Side-chain edits in a minibinder against an MmcQ/YjbR family protein

The target was a DNA-binding protein of the MmcQ/YjbR family from Actinomycetes. Its site comprised strands and adjoining loops bearing aromatic, aliphatic and charged side chains.

Target sequence: MAVTYAQVREWVLALPGTREVMVEQWGHPTLRVGDKMIAGGAPDSPTMSVKATREEQAELIAGAPQTYAVADYVGRYGWVRVDLASADPEELHQVVVEAWRRTAPKRLVKEYESGQH

The starting design was a helical minibinder of 75 residues: SYKKALKKMEKQLKKDLKEIAKKDPKVAKNFLRKNVGPTMGSIEELEDEKAKKEVLKKFKKDVKKMTKKIKKELQ

Here is the predicted structure of the unmutated complex.
Amino acid sequence: MAVTYAQVREWVLALPGTREVMVEQWGHPTLRVGDKMIAGGAPDSPTMSVKATREEQAELIAGAPQTYAVADYVGRYGWVRVDLASADPEELHQVVVEAWRRTAPKRLVKEYESGQH
Amino acid sequence: SYKKALKKMEKQLKKDLKEIAKKDPKVAKNFLRKNVGPTMGSIEELEDEKAKKEVLKKFKKDVKKMTKKIKKELQ
């Protein structure tokens, strides 16, 4: 089933300390943990950007080059552009959770991981 | 210095978007939402102030080219 912005939003908002923030000046939502963006894109866009590492970026592109690409301008800092229509939901969900894990305060990550289920 | 560069870009972009919106408000809105916003969000997350400024300057230059092209297409 194709992934949508709404699905990614729901995955992010299920994680501790997250929120969707509308940046009025730029006209699009951002998905954040605290004040740090981990994902973003226009809700009606076929693509989104997700924060990753250079290593994860390379692995995703190698495995599914029709889905994952180096993000424009900031890709050399680990950001990945994702084609939502072709993305595997289970894989992208993991990418989102990893973005959150790397970015969230360690205490929130520990609470989440110790309280899963 | 990043903040100064950002303010200069914002002023120029607002001016260009006003001109575009006079012809087609939907094109101006979509350009901002789809071509500017996502990249600006990512730039703001860079930790290195030099990197932020360098990437912003490159992006500003490309945005200027894009708005110039849009204005020609709407003539």

All structures and binding outcomes described here were computed predictions, and none was measured experimentally.

Initially, the binder's helices 1 and 2 met target Trp26, helix 2 ran past target His28, Met37 and Trp79, and helix 3 lay against target Tyr73. Each step edited the current lead, the best design up to that point, and was compared with it.

1. S42L+L46I scored above the starting design and became the current lead. In helix 2, Leu42 kept serine's contacts with target Val74 and Trp79 and also reached Met37 and Ser49, probably filling this largely nonpolar patch better. In the following loop, Ile46 retained target Val74 and Tyr77. The contributions of the two edits could not be separated.

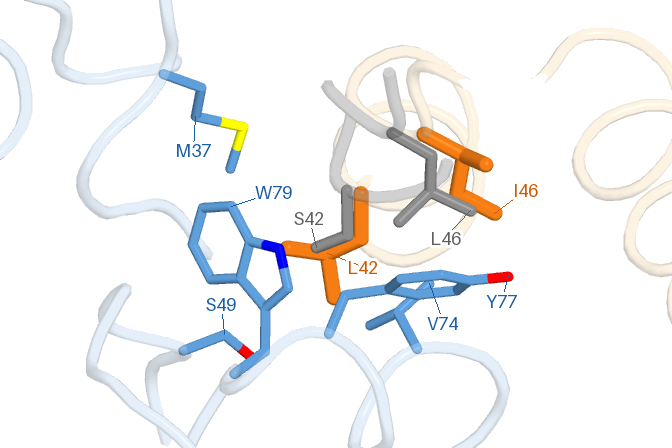
S42L+L46I beside target Met37, Ser49, Val74, Tyr77 and Trp79, with old side chains gray, new ones orange and target residues blue. Only one of the repeated predictions is pictured each time, with dashes for its possible hydrogen bonds; the text goes by what most predictions agree on, which may be fewer bonds.

2. L32F+E47I was predicted to impair binding and was discarded. Phe32 in helix 2 rested against target Trp26, as leucine had, while Ile47 in the loop gave up glutamate's salt bridge to target Lys36. Either the lost charge pair or the bulkier ring may have been responsible.

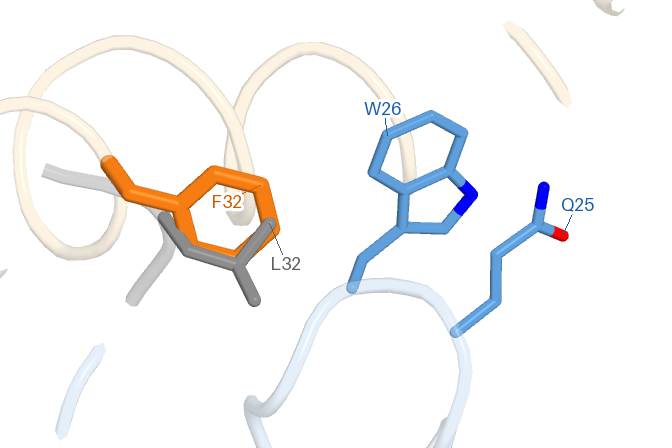
L32F beside target Gln25 and Trp26.

3. V36A+A51V scored below the current lead and was dropped. Shortening Val36 in helix 2 removed its contact with target Trp26, the likelier cost. In helix 3, Val51 only grazed target Arg76 and Tyr77, much like alanine.

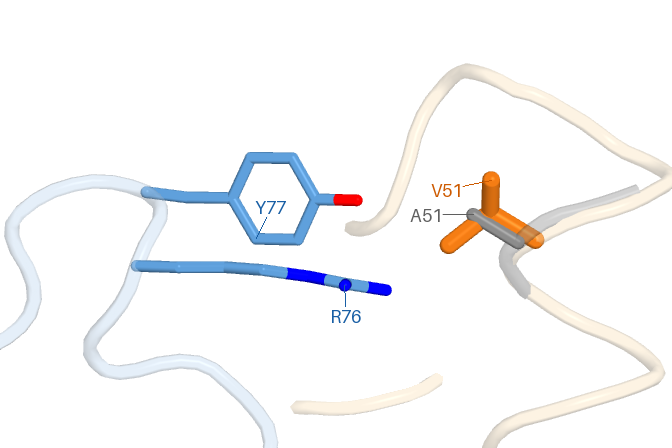
A51V beside target Arg76 and Tyr77.

4. E10D+E47L scored far below the current lead and was not kept. In helix 1, Glu10 had hydrogen-bonded to target Gln25 and touched Trp26, but aspartate, one carbon shorter, reached neither. Leu47 exchanged the salt bridge to target Lys36 for contacts with Val74 and Tyr77. Both polar losses may have mattered.

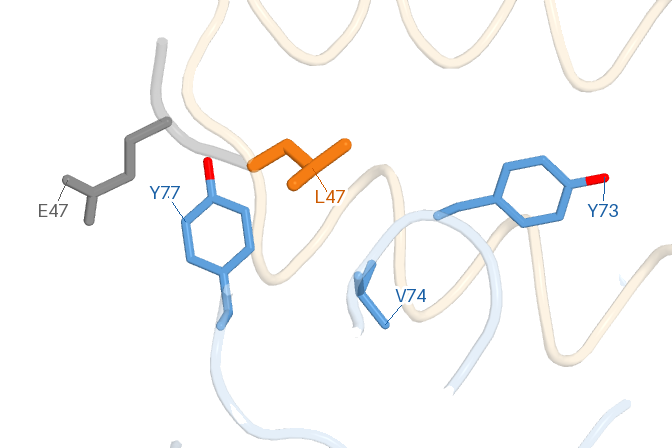
E47L near target Tyr73, Val74 and Tyr77, with the old binder superimposed on the new pose.

5. L42E+V55T impaired predicted binding, leaving the current lead in place. Glu42 formed a hydrogen bond to target Ser49 and a salt bridge to Arg81, but lost Met37. Thr55 in helix 3 still met target Tyr73. The new bonds perhaps failed to repay the cost of placing a carboxylate among nonpolar groups.

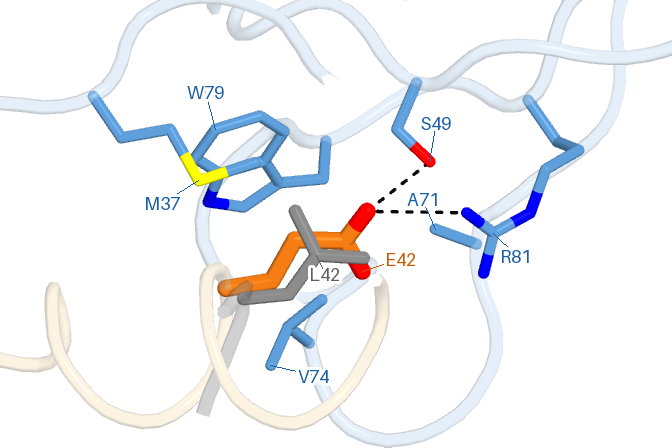
L42E among target Met37, Ser49, Val74, Trp79 and Arg81.

6. G41S+A51D was predicted to improve binding, and both edits were carried forward. Where glycine in helix 2 had made little contact, Ser41 hydrogen-bonded to target His28 and touched Met37. Asp51 turned alanine's marginal contacts into a salt bridge with target Arg76 and a hydrogen bond with Tyr77. Each supplied a complementary polar partner, so either could have helped.

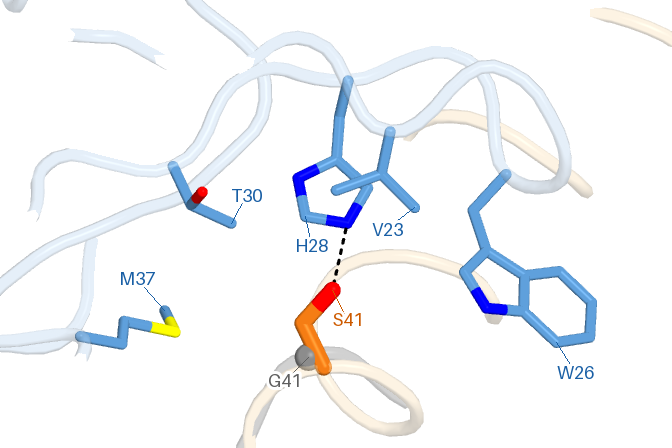
G41S near target His28, Thr30 and Met37.

7. K53E+V55I scored about level with the current lead and was not adopted. Position 53 in helix 3 had no lasting contact with the target in either form. Ile55 added target Tyr77 to valine's contact with Tyr73, without evident benefit.

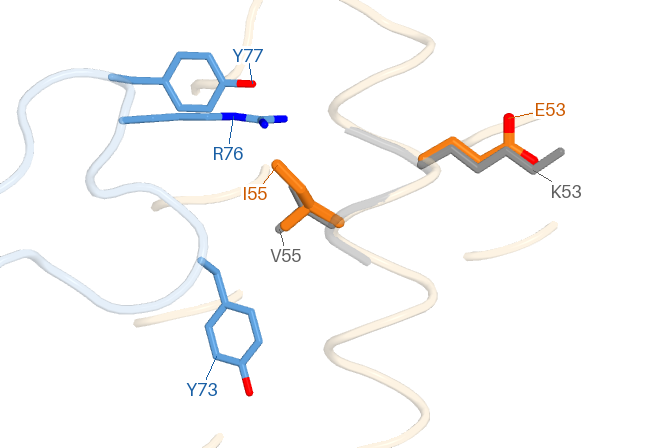
K53E+V55I with target Tyr73, Arg76 and Tyr77.

8. E10R+L13Y left predicted binding essentially unchanged, and the current lead stood. Arg10 preserved the hydrogen bond to target Gln25 despite the reversed charge, suggesting that reach mattered more than sign there. Also in helix 1, Tyr13 lay against target Trp26, which leucine had only brushed.

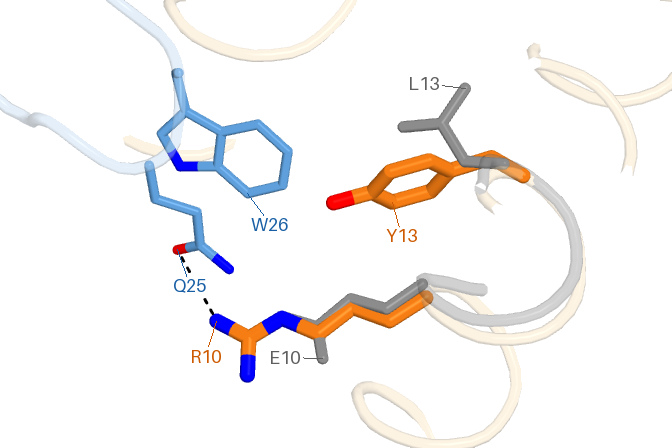
E10R+L13Y beside target Gln25 and Trp26.

9. M9I+L13V scored above the current lead and replaced it. Neither methionine nor isoleucine at position 9 in helix 1 engaged the target steadily, and Val13, like leucine, only skimmed target Trp26. Binder Glu10 regained a contact with that ring lost in step 6. The edited residues' own contacts did not explain the gain, although helix 1 may have settled differently.

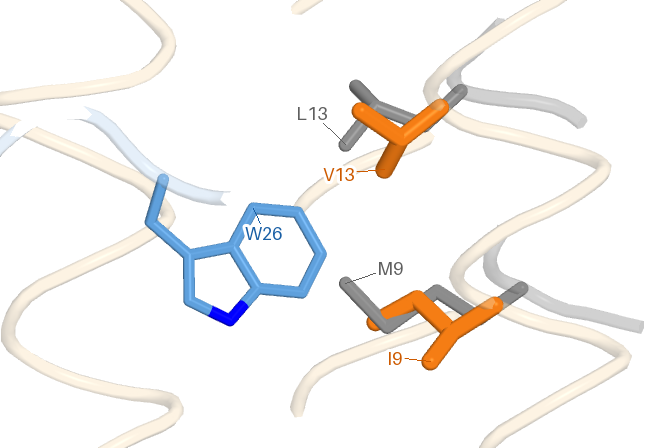
M9I+L13V near target Trp26.

10. V36I+P38N was predicted to impair binding and was set aside. Ile36 maintained valine's contact with target Trp26. In helix 2, Asn38 hydrogen-bonded to target Ser49 and the backbone of target Gly41, but lacked proline's contact with target His28. The compact, rigid proline ring may have suited this surface better.

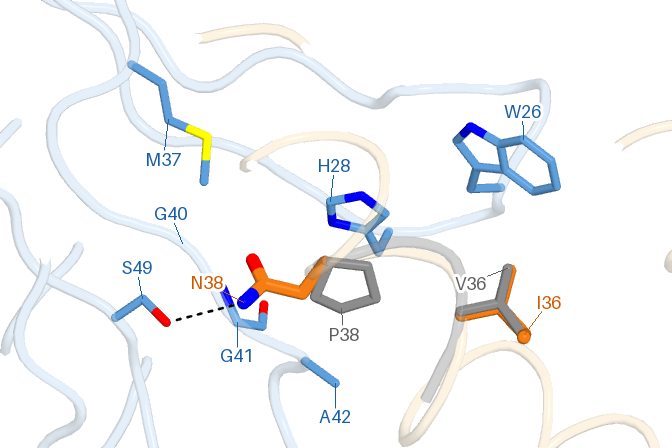
V36I+P38N with target Trp26, His28, Gly41 and Ser49.

11. R33W+I46V scored below the current lead, which was retained. Trp33 in helix 2 spread across target Gly27, His28, Ala42, Pro43 and Asp44, but replaced arginine's salt bridge to Asp44 with a hydrogen bond. The smaller Val46 lost target Val74. Broader contact apparently did not offset these losses.

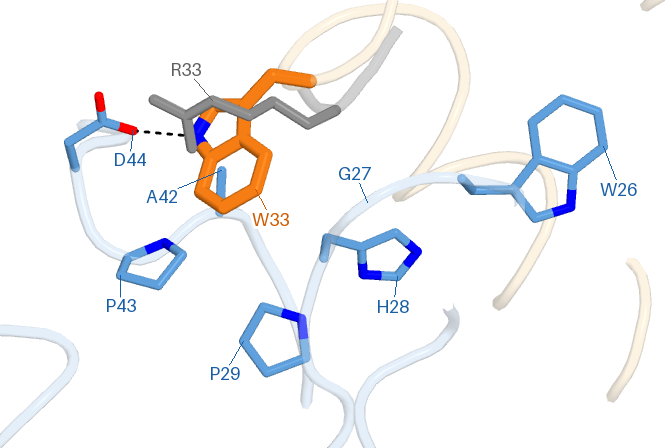
R33W beside target Gly27, His28, Ala42, Pro43 and Asp44.

12. L42E+F59I was predicted to impair binding severely and was rejected. Glu42 kept leucine's neighbors and hydrogen-bonded to target Ser49, while Ile59 in helix 3 still touched target Tyr73. As in step 5, binder Ile46 lost target Val74. A charge at position 42 again seemed unfavorable, and removing the aromatic ring at 59 may have added to the cost.

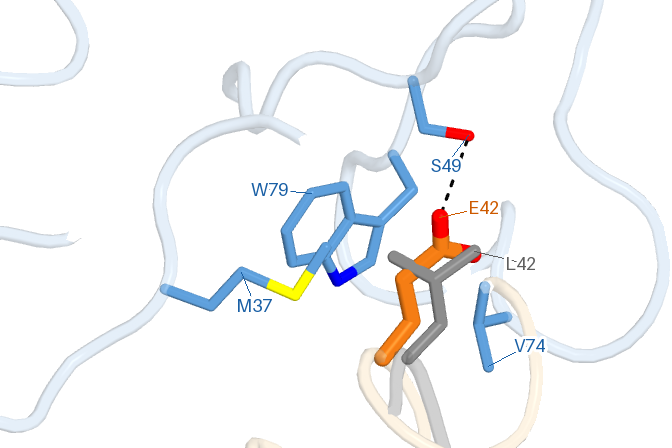
L42E among target Met37, Ser49, Val74 and Trp79.

13. With P38R+I46D, the design scored far below the current lead and was discarded. Arg38 traded proline's contacts with target His28 and Gly41 for hydrogen bonding to Thr47 and contact with Met48. Asp46 hydrogen-bonded to target Tyr77 but lost Val74, and binder Glu45 parted from target Trp79. Both edits put charge where nonpolar side chains had fitted, a plausible cause.

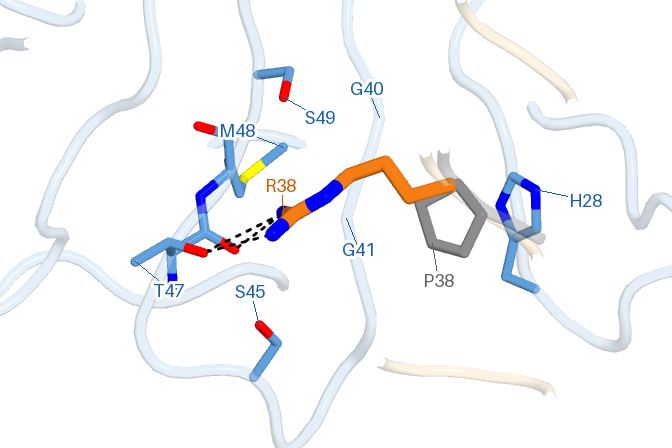
P38R near target His28, Gly41, Thr47 and Met48.

14. K34Y+E45M, both in helix 2, impaired predicted binding and was not retained. Tyr34 touched target Ala42 and Ser45 in place of lysine's salt bridge to Asp44. Met45 stayed against target Met37 and Trp79, but could reproduce neither glutamate's salt bridge to target Arg32 nor its hydrogen bond to the Met37 backbone. Surface contact seemed a poor substitute for these charge pairs.

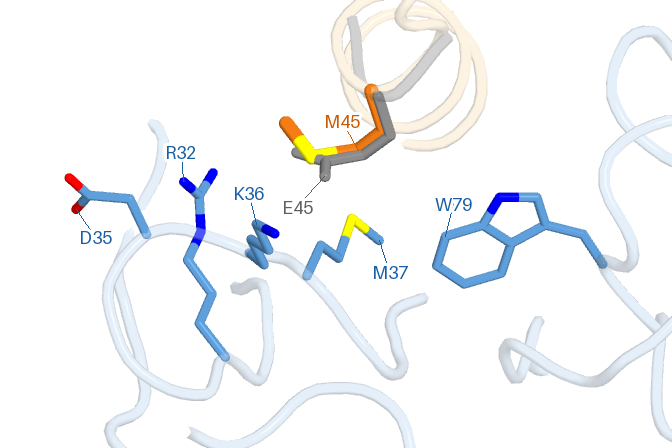
E45M beside target Arg32, Met37 and Trp79.

15. M40W+E45A scored below the current lead and was dropped. Trp40 in helix 2 met target Trp26, as methionine had. Ala45 lost glutamate's polar bonds and scarcely reached target Trp79. Although other binder residues gained contacts with target Trp26 and Tyr73, the result pointed, with step 14, to the value of Glu45.

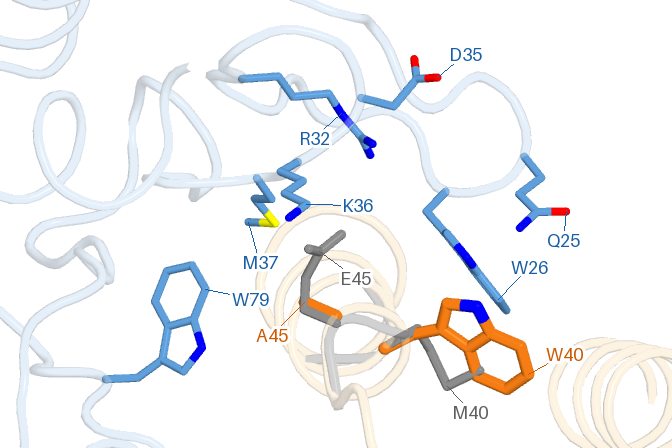
M40W+E45A with target Trp26, Arg32, Met37 and Trp79.

16. R33F+D51W was predicted to impair binding greatly, so the current lead stood. Phe33 kept target Gly27 but lost the salt bridge to Asp44. Trp51 lay against target Arg76 and Tyr77 without aspartate's salt bridge or hydrogen bond. Depriving these charged target residues of partners probably contributed to the decline.

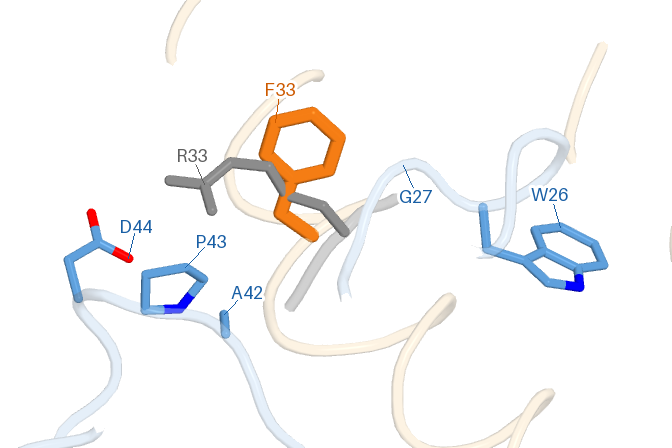
R33F beside target Gly27, Ala42, Pro43 and Asp44.

17. L32V+D62E made no appreciable difference to predicted binding and was not adopted. Val32 preserved the contact with target Trp26, which binder Val13 now also met. In helix 3, Glu62 remained against target Tyr73 without aspartate's hydrogen bond, suggesting that this bond was dispensable or its loss compensated.

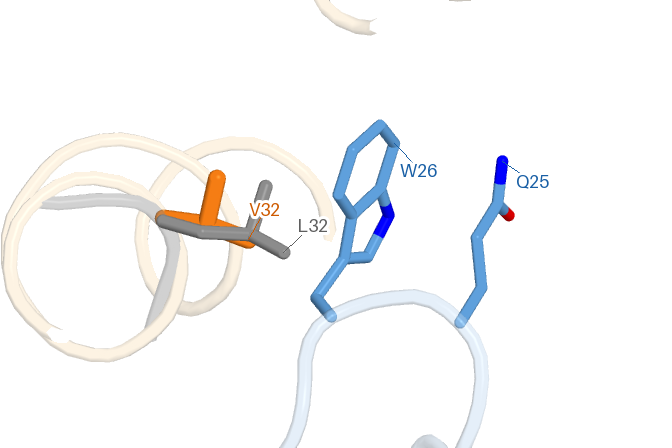
L32V beside target Gln25 and Trp26.

The best design overall came from step 9. It carried M9I+L13V+G41S+S42L+L46I+A51D, scored far above the starting design and had a confidently predicted interface.

Final sequence: SYKKALKKIEKQVKKDLKEIAKKDPKVAKNFLRKNVGPTMSLIEEIEDEKDKKEVLKKFKKDVKKMTKKIKKELQ

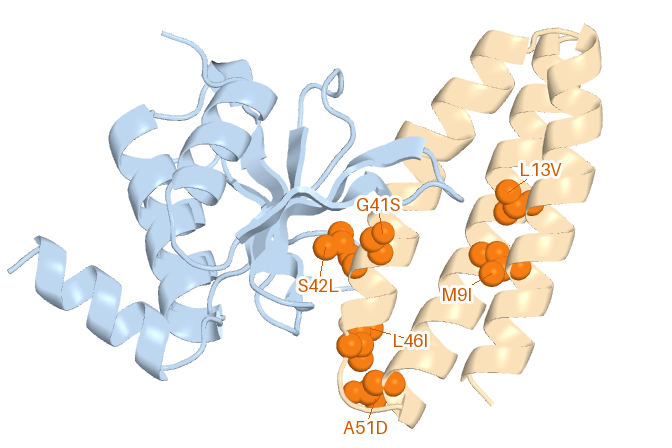
The final complex, with the target pale blue, the binder pale orange and side chains that differ from the start as orange spheres.

Because edits came in pairs, preferences at single positions remained inferences. The predictions favored an interface centered on helix 2, with nonpolar side chains covering the target's aromatic and aliphatic groups. Binder Leu32, Val36 and Met40 met target Trp26, and binder Pro38 met target His28. Binder Leu42 and Ile46 covered the patch around target Val74, while binder Val55 and Phe59 lay against target Tyr73. In helix 1, the binder's Ile9 and Val13 were favored together despite little direct contact.

Around these contacts, the predictions favored matched polar groups on the binder: a long side chain at 10 for target Gln25, basic residues at 33 and 34 for target Asp44, serine at 41 for target His28, and acids at 45 and 51 for target Arg32 and Arg76, respectively. They disfavored designs that put charge at binder positions 38, 42 or 46, shortened 10 or 36, or replaced salt-bridging residues, including Glu47, with hydrophobic ones, even when the replacement touched more of the target.